# Nanobody mutants against a LytTR-type domain

The target is an HTH LytTR-type domain-containing protein from Paenibacillaceae.

Target sequence: MAGLAVQTRDLYEDFEVERDILFFKLGSHGQVSFHGQNYNLKKRMSADEVQTLTRHASFVRLKSDCYVNAGKVSSIEDDRLYFGAKDAKSLTVSKRQQQLVRERMGR

Starting nanobody, numbered sequentially like the target: QVQLQESGGGLVQAGGSLRLSCAASGSLSSFGAMGWYRQAPGKQRELVAVILGGITDYADSVKGRFTISRDNAKNTVYLQMDSLRPEDTAVYYCNAQLRGSPNDNYWGQGTQVTVSS

Predicted starting complex, target first:
């Protein structure tokens, strides 16, 4: 599945959200917070761009404002999704949310 | 075997400038996000600046004084530090994530920045 590019004018380089991002959160007025292992980056996006992100097959909606890249989840333990070592970034999830993620991890 | 090598740290008087460099070795066209973190004695490591695809972000404490940039051909990230303050004294670490594998990242060994009086 092709990745979503986030274009910037400074370097004319894109990153692909599906490839490079662990999860994203929606804020007000089209602000999207893209979370990597050690950072979050904020970018204001159009309504069409947000719709494209939230419909992307790689992401599972956990809440109205939080979408996780199921292919990047390394483990689910103690009601948390982990994206690496237990000391790394994690998300607290309900049992139902865990089921949704597991289904998209191909299990 | 990817390694990150920081350089450019040192001792500088308050108000001065330093430029840090972080060069990656190995097969390096594959890095996505790259950034700088710092850790002062007795404090947690904190994000200073990060760059991905031309999008940058900075800690509030350094915004307007520090500038991150990246040479994608060399997979080298730079931190230009201007108007340095004693509070900027810390070990500065480079971090890089593999493109397409944001779960995998690499840290440099750190370079000391000391800002006197």
């Amino acid at each position: 599945m092709a990745g979503l590019a986030v274009q910037t004018r400074d370097l004319y380089e894109d990153f692909e959200v599906e490839r490079d991002i662990l999860f994203f959160k929606l804020g007000s007025h089209g602000q999207v917070s893209f979370h990597g292992q050690n950072y979050n980056l904020k970018k204001r996006m159009s309504a069409d761009e947000v719709q494209t992100l939230t419909r992307h097959a790689s992401f599972v909606r956990l809440k109205s404002d939080c979408y996780v890249n199921a292919g990047k989840v390394s483990s689910i333990e103690d009601d948390r999704l982990y994206f690496g070592a237990k000391d790394a970034k994690s998300l607290t999830v309900s049992k139902r949310q865990q089921q949704l993620v597991r289904e998209r991890m191909g299990r | 075997q990817v390694q990150l090598q920081e350089s450019g740290g040192g001792l500088v008087q308050a108000g001065g400038s330093l430029r840090l460099s972080c060069a990656a070795s190995g097969s390096l066209s594959s890095f996505g996000a790259m950034g700088w973190y710092r850790q002062a004695p007795g404090k947690q490591r904190e994000l200073v600046a990060v760059i991905l695809g031309g999008i940058t972000d900075y800690a509030d404490s350094v915004k307007g004084r520090f500038t991150i940039s990246r040479d994608n051909a060399k997979n080298t990230v730079y931190l230009q530090m201007d108007s340095l303050r004693p509070e900027d004294t810390a070990v500065y670490y480079c971090n890089a994530q593999l493109r397409g594998s944001p779960n995998d990242n690499y840290w440099g060994q750190g370079t000391q920045v000391t800002v006197s009086s």

All structures and binding changes described here come from computer prediction, and none was measured in the lab.

1. Q: What does D104→E do in the nanobody's CDR3, where the aspartate has no lasting contact with the target? A: Predicted affinity is essentially unchanged. The glutamate keeps the negative charge and reaches slightly farther, yet it finds no steady partner either, which probably explains the tie. The starting design remains the parent sequence.

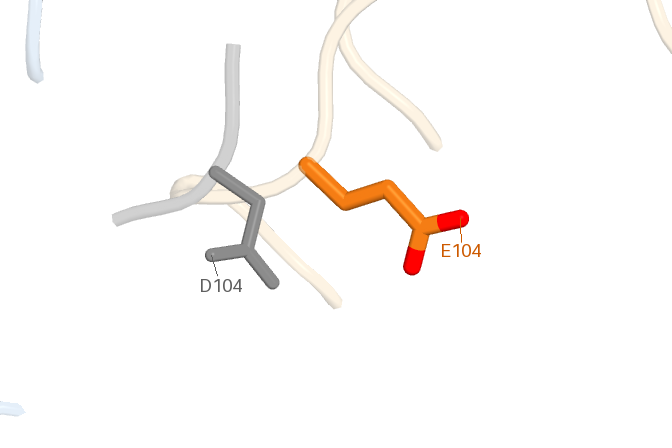
D104→E, with no target residue near enough to draw; close-ups show the old side chain in gray, the new one in orange and target residues in blue. Throughout, dashed lines are the polar contacts of just the one model drawn; the text counts only contacts that most of the models share.

2. Q: A33 in CDR1 rests against the target's Y39. How does A33→I fare? A: The mutant is a poorer predicted binder and is set aside. It has no reliable modelled placement, so its contacts are unknown. Isoleucine branches close to the backbone and may be too bulky for the space that a methyl group fills beside the tyrosine ring.

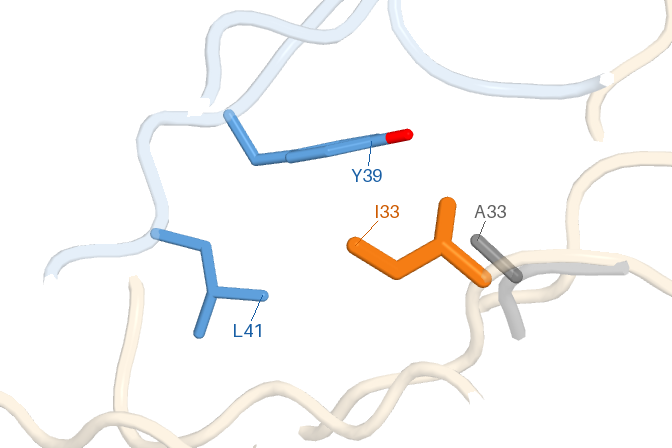
A33→I beside target residues Y39 and L41.

3. Q: The backbone of G100 in CDR3 hydrogen-bonds to the target's D20 and K72, both in helices. What follows from G100→A? A: Predicted affinity decreases, and glycine stays. The position of the mutant on the target is uncertain. Glycine can approach a surface closely and adopt backbone angles that other residues resist, so even an added methyl group could disturb these bonds.

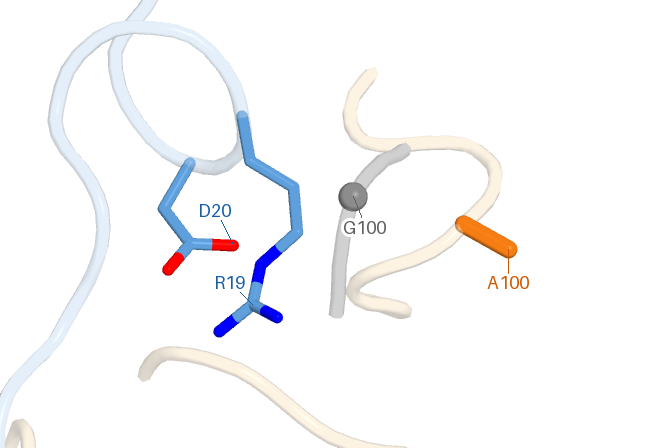
G100→A, overlaid on the parent's pose, with target residues R19 and D20.

4. Q: I55 in CDR2 lies against the target's F15 and L41. What happens with I55→L? A: This swap is predicted to stabilize the complex, and the mutant becomes the parent sequence. Leucine keeps F15 and L41 and also reaches the target's strand residues T8 and K43. It is as hydrophobic as isoleucine but branches farther from the backbone, which seems to suit this patch. CDR3 gains hydrogen bonds too, between the backbones of G100 and the target's R19, and from N103 to the target's Q37.

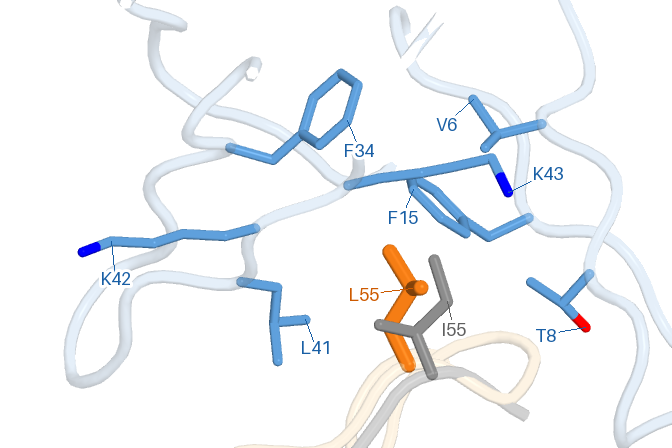
I55→L among target residues including T8, F15, L41 and K43.

5. Q: What is the effect of G32→D, at a CDR1 glycine that only grazes the target's D20? A: Predicted affinity decreases sharply, so the swap is dropped. No trustworthy arrangement of the complex emerges. A carboxylate placed near D20 would be expected to repel it, and CDR1 may also miss the flexibility of glycine.

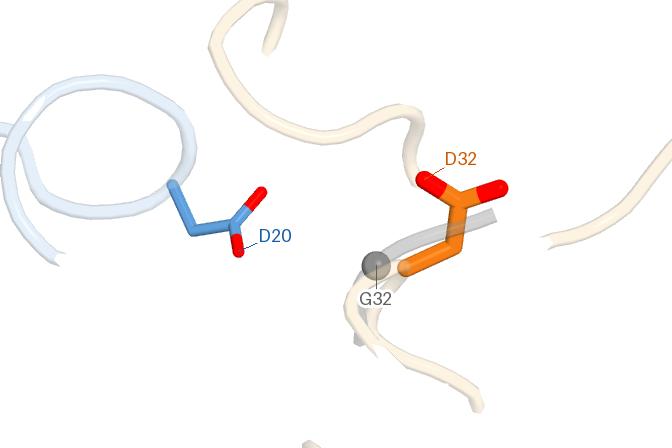
G32→D, overlaid on the parent's pose, with target residue D20.

6. Q: In the current parent, the backbone of G100 hydrogen-bonds to the target's K72 and to the backbone of its R19. How does G100→K compare? A: It is a much poorer predicted binder and is not kept. The model cannot place it with confidence. Lysine would bring a positive charge near R19 and K72, but the earlier result with neutral alanine suggests that simply having a side chain here is a problem.

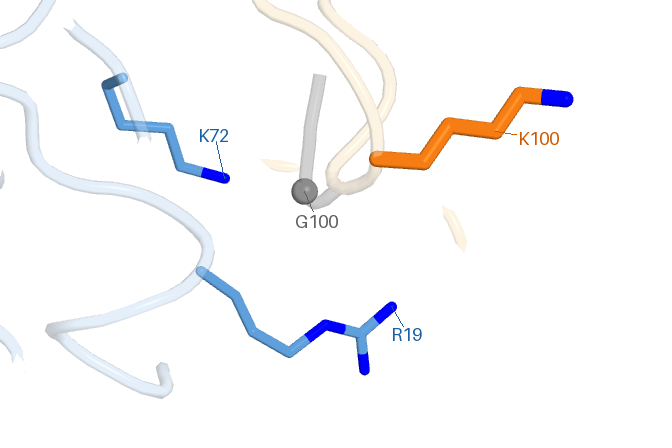
G100→K, overlaid on the parent's pose, with target residues R19 and K72.

7. Q: R99 in CDR3 leans on the target's R19 and forms a salt bridge with its D20. What does R99→V change? A: The swap is predicted to destabilize the complex severely, and arginine is retained. The mutant's binding mode is unresolved. Valine is short and uncharged, so the likely cost is the salt bridge, even though the swap also removes a positive charge from beside R19.

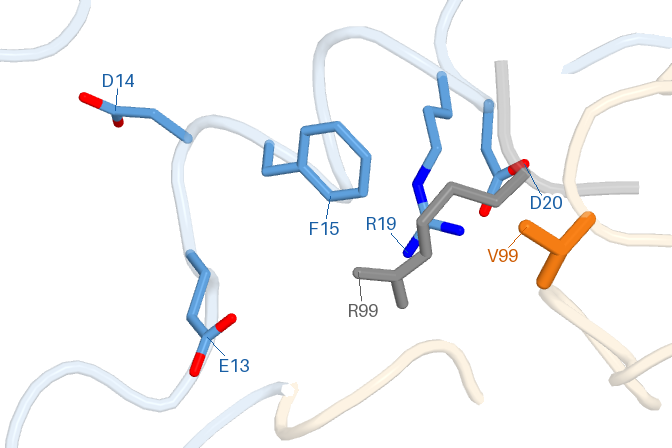
R99→V near target residues including D14, F15, R19 and D20.

8. Q: L98 in CDR3 makes no persistent contact with the target. What comes of L98→P? A: Predicted affinity increases greatly, and this mutant, which also carries L55, becomes the parent sequence. Proline has no steady target contact either, but the interface shifts around it. Framework residue L47 and CDR2 residue D57 now meet the target's Y39, and D57 hydrogen-bonds to the backbone of its N40. In exchange, L52 leaves Y39, and the bonds gained earlier, G100 to R19 and N103 to Q37, are lost. The effect looks indirect: proline restricts the backbone and may hold CDR3 in a shape that seats the whole nanobody better.

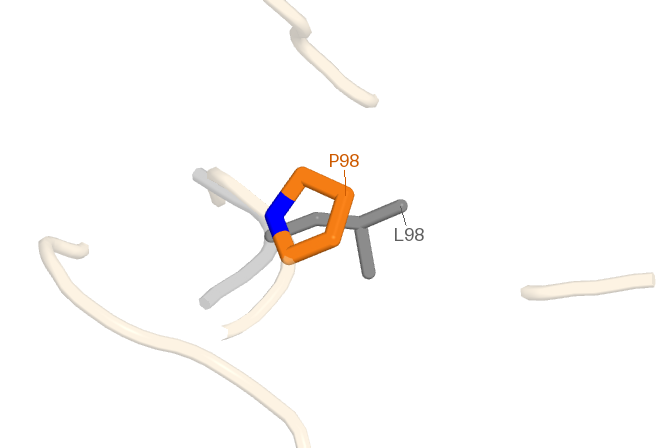
L98→P, with no target residue near enough to draw.

9. Q: N105 in CDR3 hydrogen-bonds to Q37 in a target loop. How does N105→H perform? A: The result is a far poorer predicted binder, and the parent stands. Histidine only brushes the target's Q37 and N38. Elsewhere, the backbone of the nanobody's G53 loses its bond to T8, while D57 and R99 stop lying against Y39 and D20, respectively. Histidine can form hydrogen bonds, but its larger ring apparently cannot reproduce the geometry of the asparagine amide.

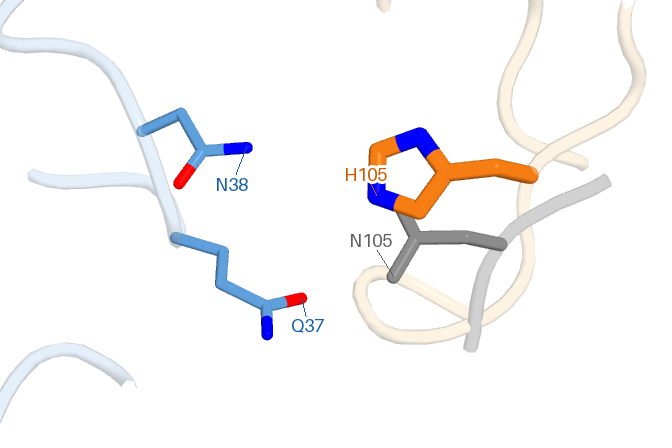
N105→H beside target residues Q37 and N38.

10. Q: P102 in CDR3 nestles against the target's D20, L22 and K72. What does P102→I do? A: Predicted affinity decreases steeply, and the swap is discarded. Isoleucine holds on to K72 alone. R99 picks up the target's D14 and G100 regains its backbone bond to R19, but G53 loses its bond to T8, and D57 loses both Y39 and its bond to N40. Proline's compact ring probably both fits this spot and fixes the bend of the loop, which a hydrophobic side chain alone does not achieve.

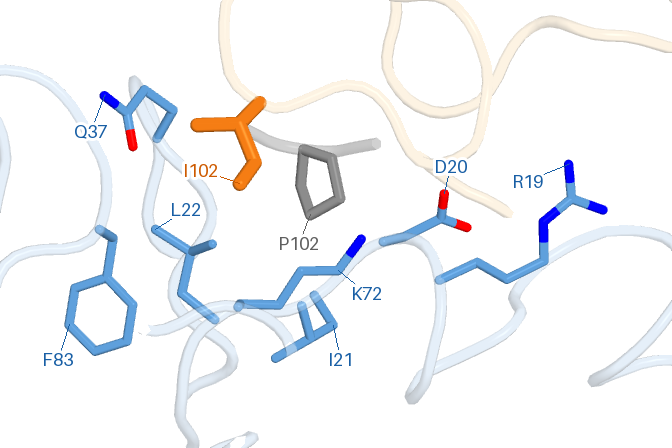
P102→I among target residues including D20, L22 and K72.

11. Q: With P98 in place, the backbone of G100 bonds to the target's D20 and K72. What is the outcome of G100→S? A: It is predicted to destabilize the complex strongly, so G100 stays. The prediction settles on no dependable pose. Serine is small and could offer a hydrogen bond of its own, but like alanine it seems to lack the clearance or backbone freedom needed here.

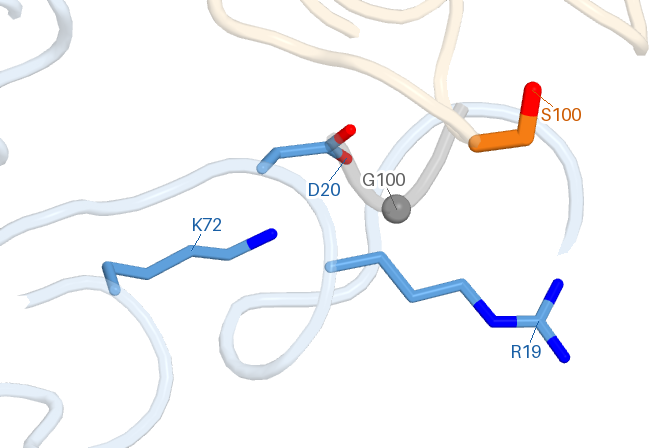
G100→S near target residues R19, D20 and K72.

12. Q: What about P102→L, replacing the ring that touches the target's D20, L22 and K72? A: This mutant is a much poorer predicted binder and is left behind. Its placement is too uncertain to read contacts from. Leucine branches differently from isoleucine, yet both fare badly, which points to proline's shape and backbone constraint as the features that matter.

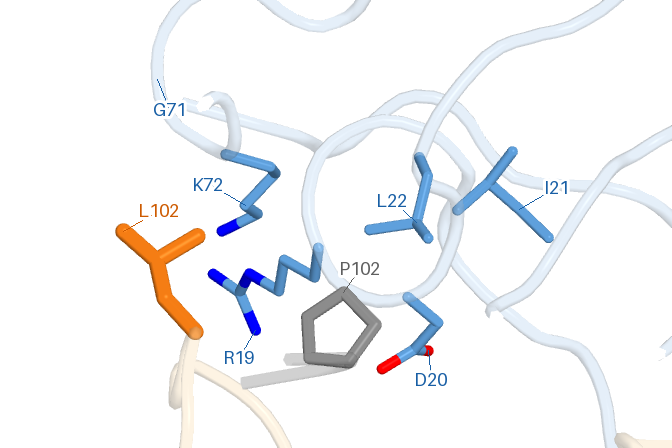
P102→L, overlaid on the parent's pose, with target residues including D20, L22 and K72.

13. Q: L55 in CDR2 covers the target's T8, F15, L41 and K43. How does L55→H turn out? A: Predicted affinity decreases markedly, and leucine is kept. No convincing pose is found. A flat, polar imidazole is presumably a poor match for the nonpolar surfaces of F15 and L41, which both isoleucine and leucine lie against.

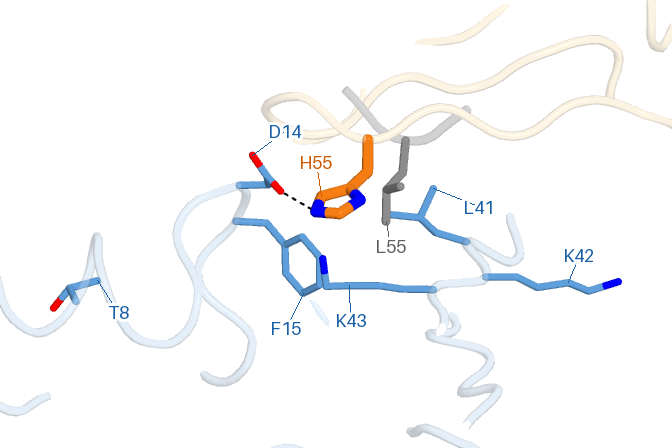
L55→H among target residues including T8, F15, L41 and K43.

14. Q: G100→F puts an aromatic ring on the residue whose backbone bonds to the target's D20 and K72. What is the result? A: The swap is predicted to destabilize the complex greatly and is not carried forward. The docking is again uncertain. A phenyl ring could in principle lie along the carbon chains of R19 or K72, but any such benefit appears to be outweighed by the loss of glycine.

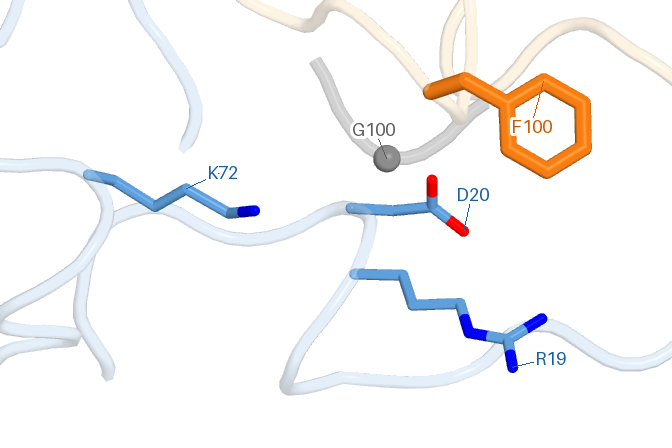
G100→F, overlaid on the parent's pose, with target residues R19, D20 and K72.

15. Q: R99 now both rests on the target's D20 and forms a salt bridge with it. What happens with R99→T? A: A far poorer predicted binder results, leaving the parent unchanged. Threonine makes only glancing contact with R19 and D20. Framework residue Y37 gains contact with the target's N38, but the G53 bond to T8 disappears, as does the hold of D57 on Y39 and N40. A short hydroxyl side chain seems unable to replace arginine's reach and charge.

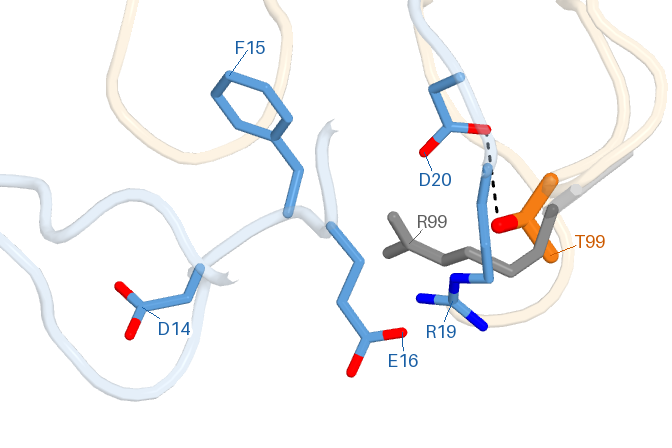
R99→T near target residues including E16, R19 and D20.

16. Q: How does A33→M affect the complex, given that the CDR1 alanine touches the target's Y39? A: Predicted affinity decreases, so alanine remains. Methionine still touches Y39, and the nanobody's Y37 gains contact and hydrogen bonds with the target's N38. However, L47 loses Y39, L52 loses D20, and G53 loses its bond to T8. The longer side chain may nudge the nanobody out of position, and together with the isoleucine result it suggests that there is little spare room here.

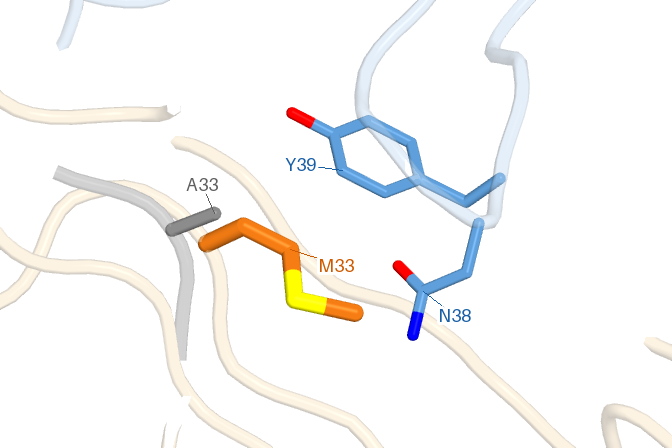
A33→M beside target residues N38 and Y39.

17. Q: What does R99→M do in place of the arginine that pairs with the target's D20? A: The complex is predicted to be greatly destabilized, and the swap is dropped. Methionine lies against the target's R19 instead, with no salt bridge. As with threonine, Y37 gains N38, while G53 loses its bond to T8 and D57 loses its Y39 contact and N40 bond. Methionine has much of arginine's length, so the positive, hydrogen-bonding tip is probably what all the replacements lack.

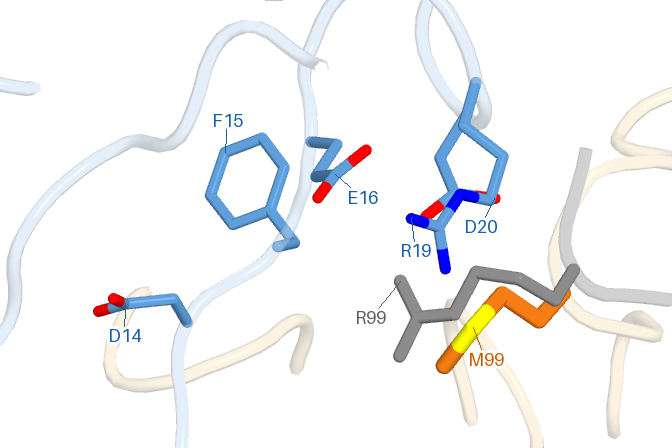
R99→M near target residues including E16, R19 and D20.

18. Q: How does G100→Y fare at the glycine whose backbone bonds to the target's D20 and K72? A: Predicted affinity decreases heavily, and glycine is retained. The mutant cannot be positioned reliably, and tyrosine's hydroxyl brings no evident rescue compared with phenylalanine. Small, charged and aromatic replacements all do worse, which is consistent with a need for glycine itself.

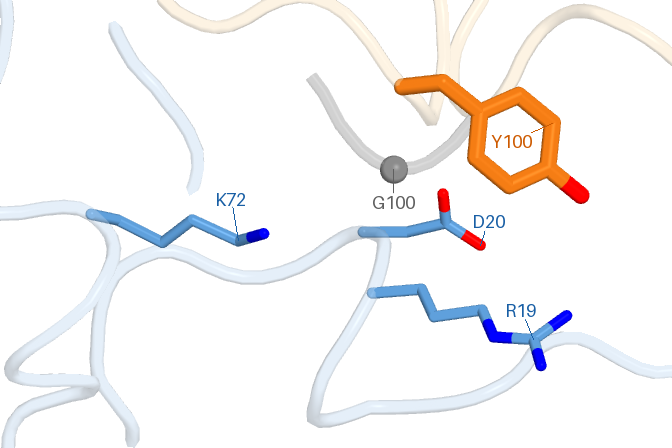
G100→Y, overlaid on the parent's pose, with target residues R19, D20 and K72.

19. Q: L52 in CDR2 sits against the target's F15, D20 and L41. What is the effect of L52→I? A: The mutant is a much poorer predicted binder, and the parent is kept. Without a credible pose, no particular lost contact can be blamed. The two residues have the same size and similar hydrophobicity, so shape is the likely cause. As at position 55, leucine's more distant branch appears to fit better beside F15 and L41.

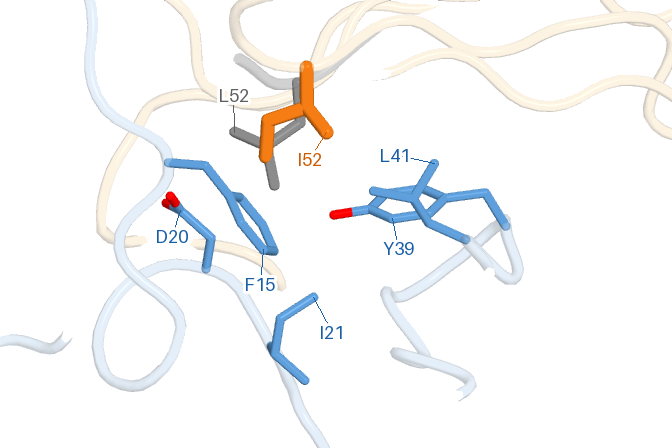
L52→I among target residues including F15, D20 and L41.

The best design overall is I55→L + L98→P. It is a far better predicted binder than the starting nanobody, and its interface is modelled with confidence.

Final sequence: QVQLQESGGGLVQAGGSLRLSCAASGSLSSFGAMGWYRQAPGKQRELVAVILGGLTDYADSVKGRFTISRDNAKNTVYLQMDSLRPEDTAVYYCNAQPRGSPNDNYWGQGTQVTVSS

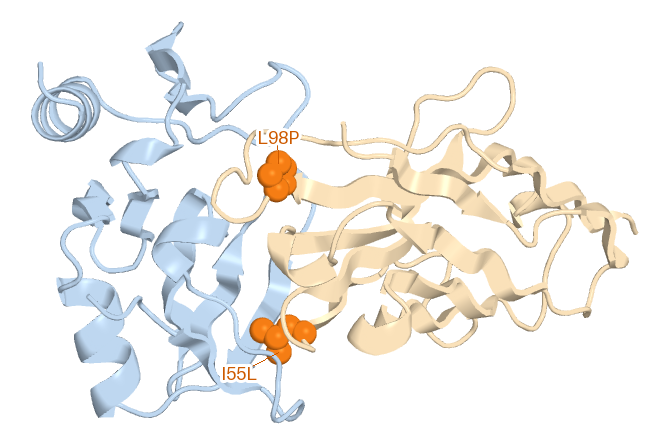
The whole final complex, with the target in pale blue, the nanobody in pale orange and the side chains that differ from the start as orange spheres.

What does this target want from a binder? The predictions favor closely fitted aliphatic side chains on its F15 and L41, with leucine at both nanobody positions 52 and 55. The target's Y39 is surrounded by the nanobody's A33, L47, V50 and D57 and hydrogen-bonds to Q97. Of these, only position 33 is varied, and alanine does better there than the larger residues tried. The G53 bond to T8, the D57 bond to N40 and a salt bridge from framework R70 to the target's E13 add polar contacts, though none is tested directly.

In CDR3, the predictions favor proline at 98, probably to shape the loop, and arginine at 99 to pair with the target's D20. They favor glycine at 100, whose backbone bonds to D20 and K72, proline at 102 against D20, L22 and K72, and asparagine at 105 to bond with Q37. N103, which is not varied, ties the loop to the target's Q37, K72 and F83, while position 104 accepts either acidic residue.

The predictions argue against any side chain at 100, added bulk at 33, an acid at 32 near the target's D20, and an uncharged residue at 99. They also disfavor histidine at 55 or 105, isoleucine at 52, and isoleucine or leucine in place of P102.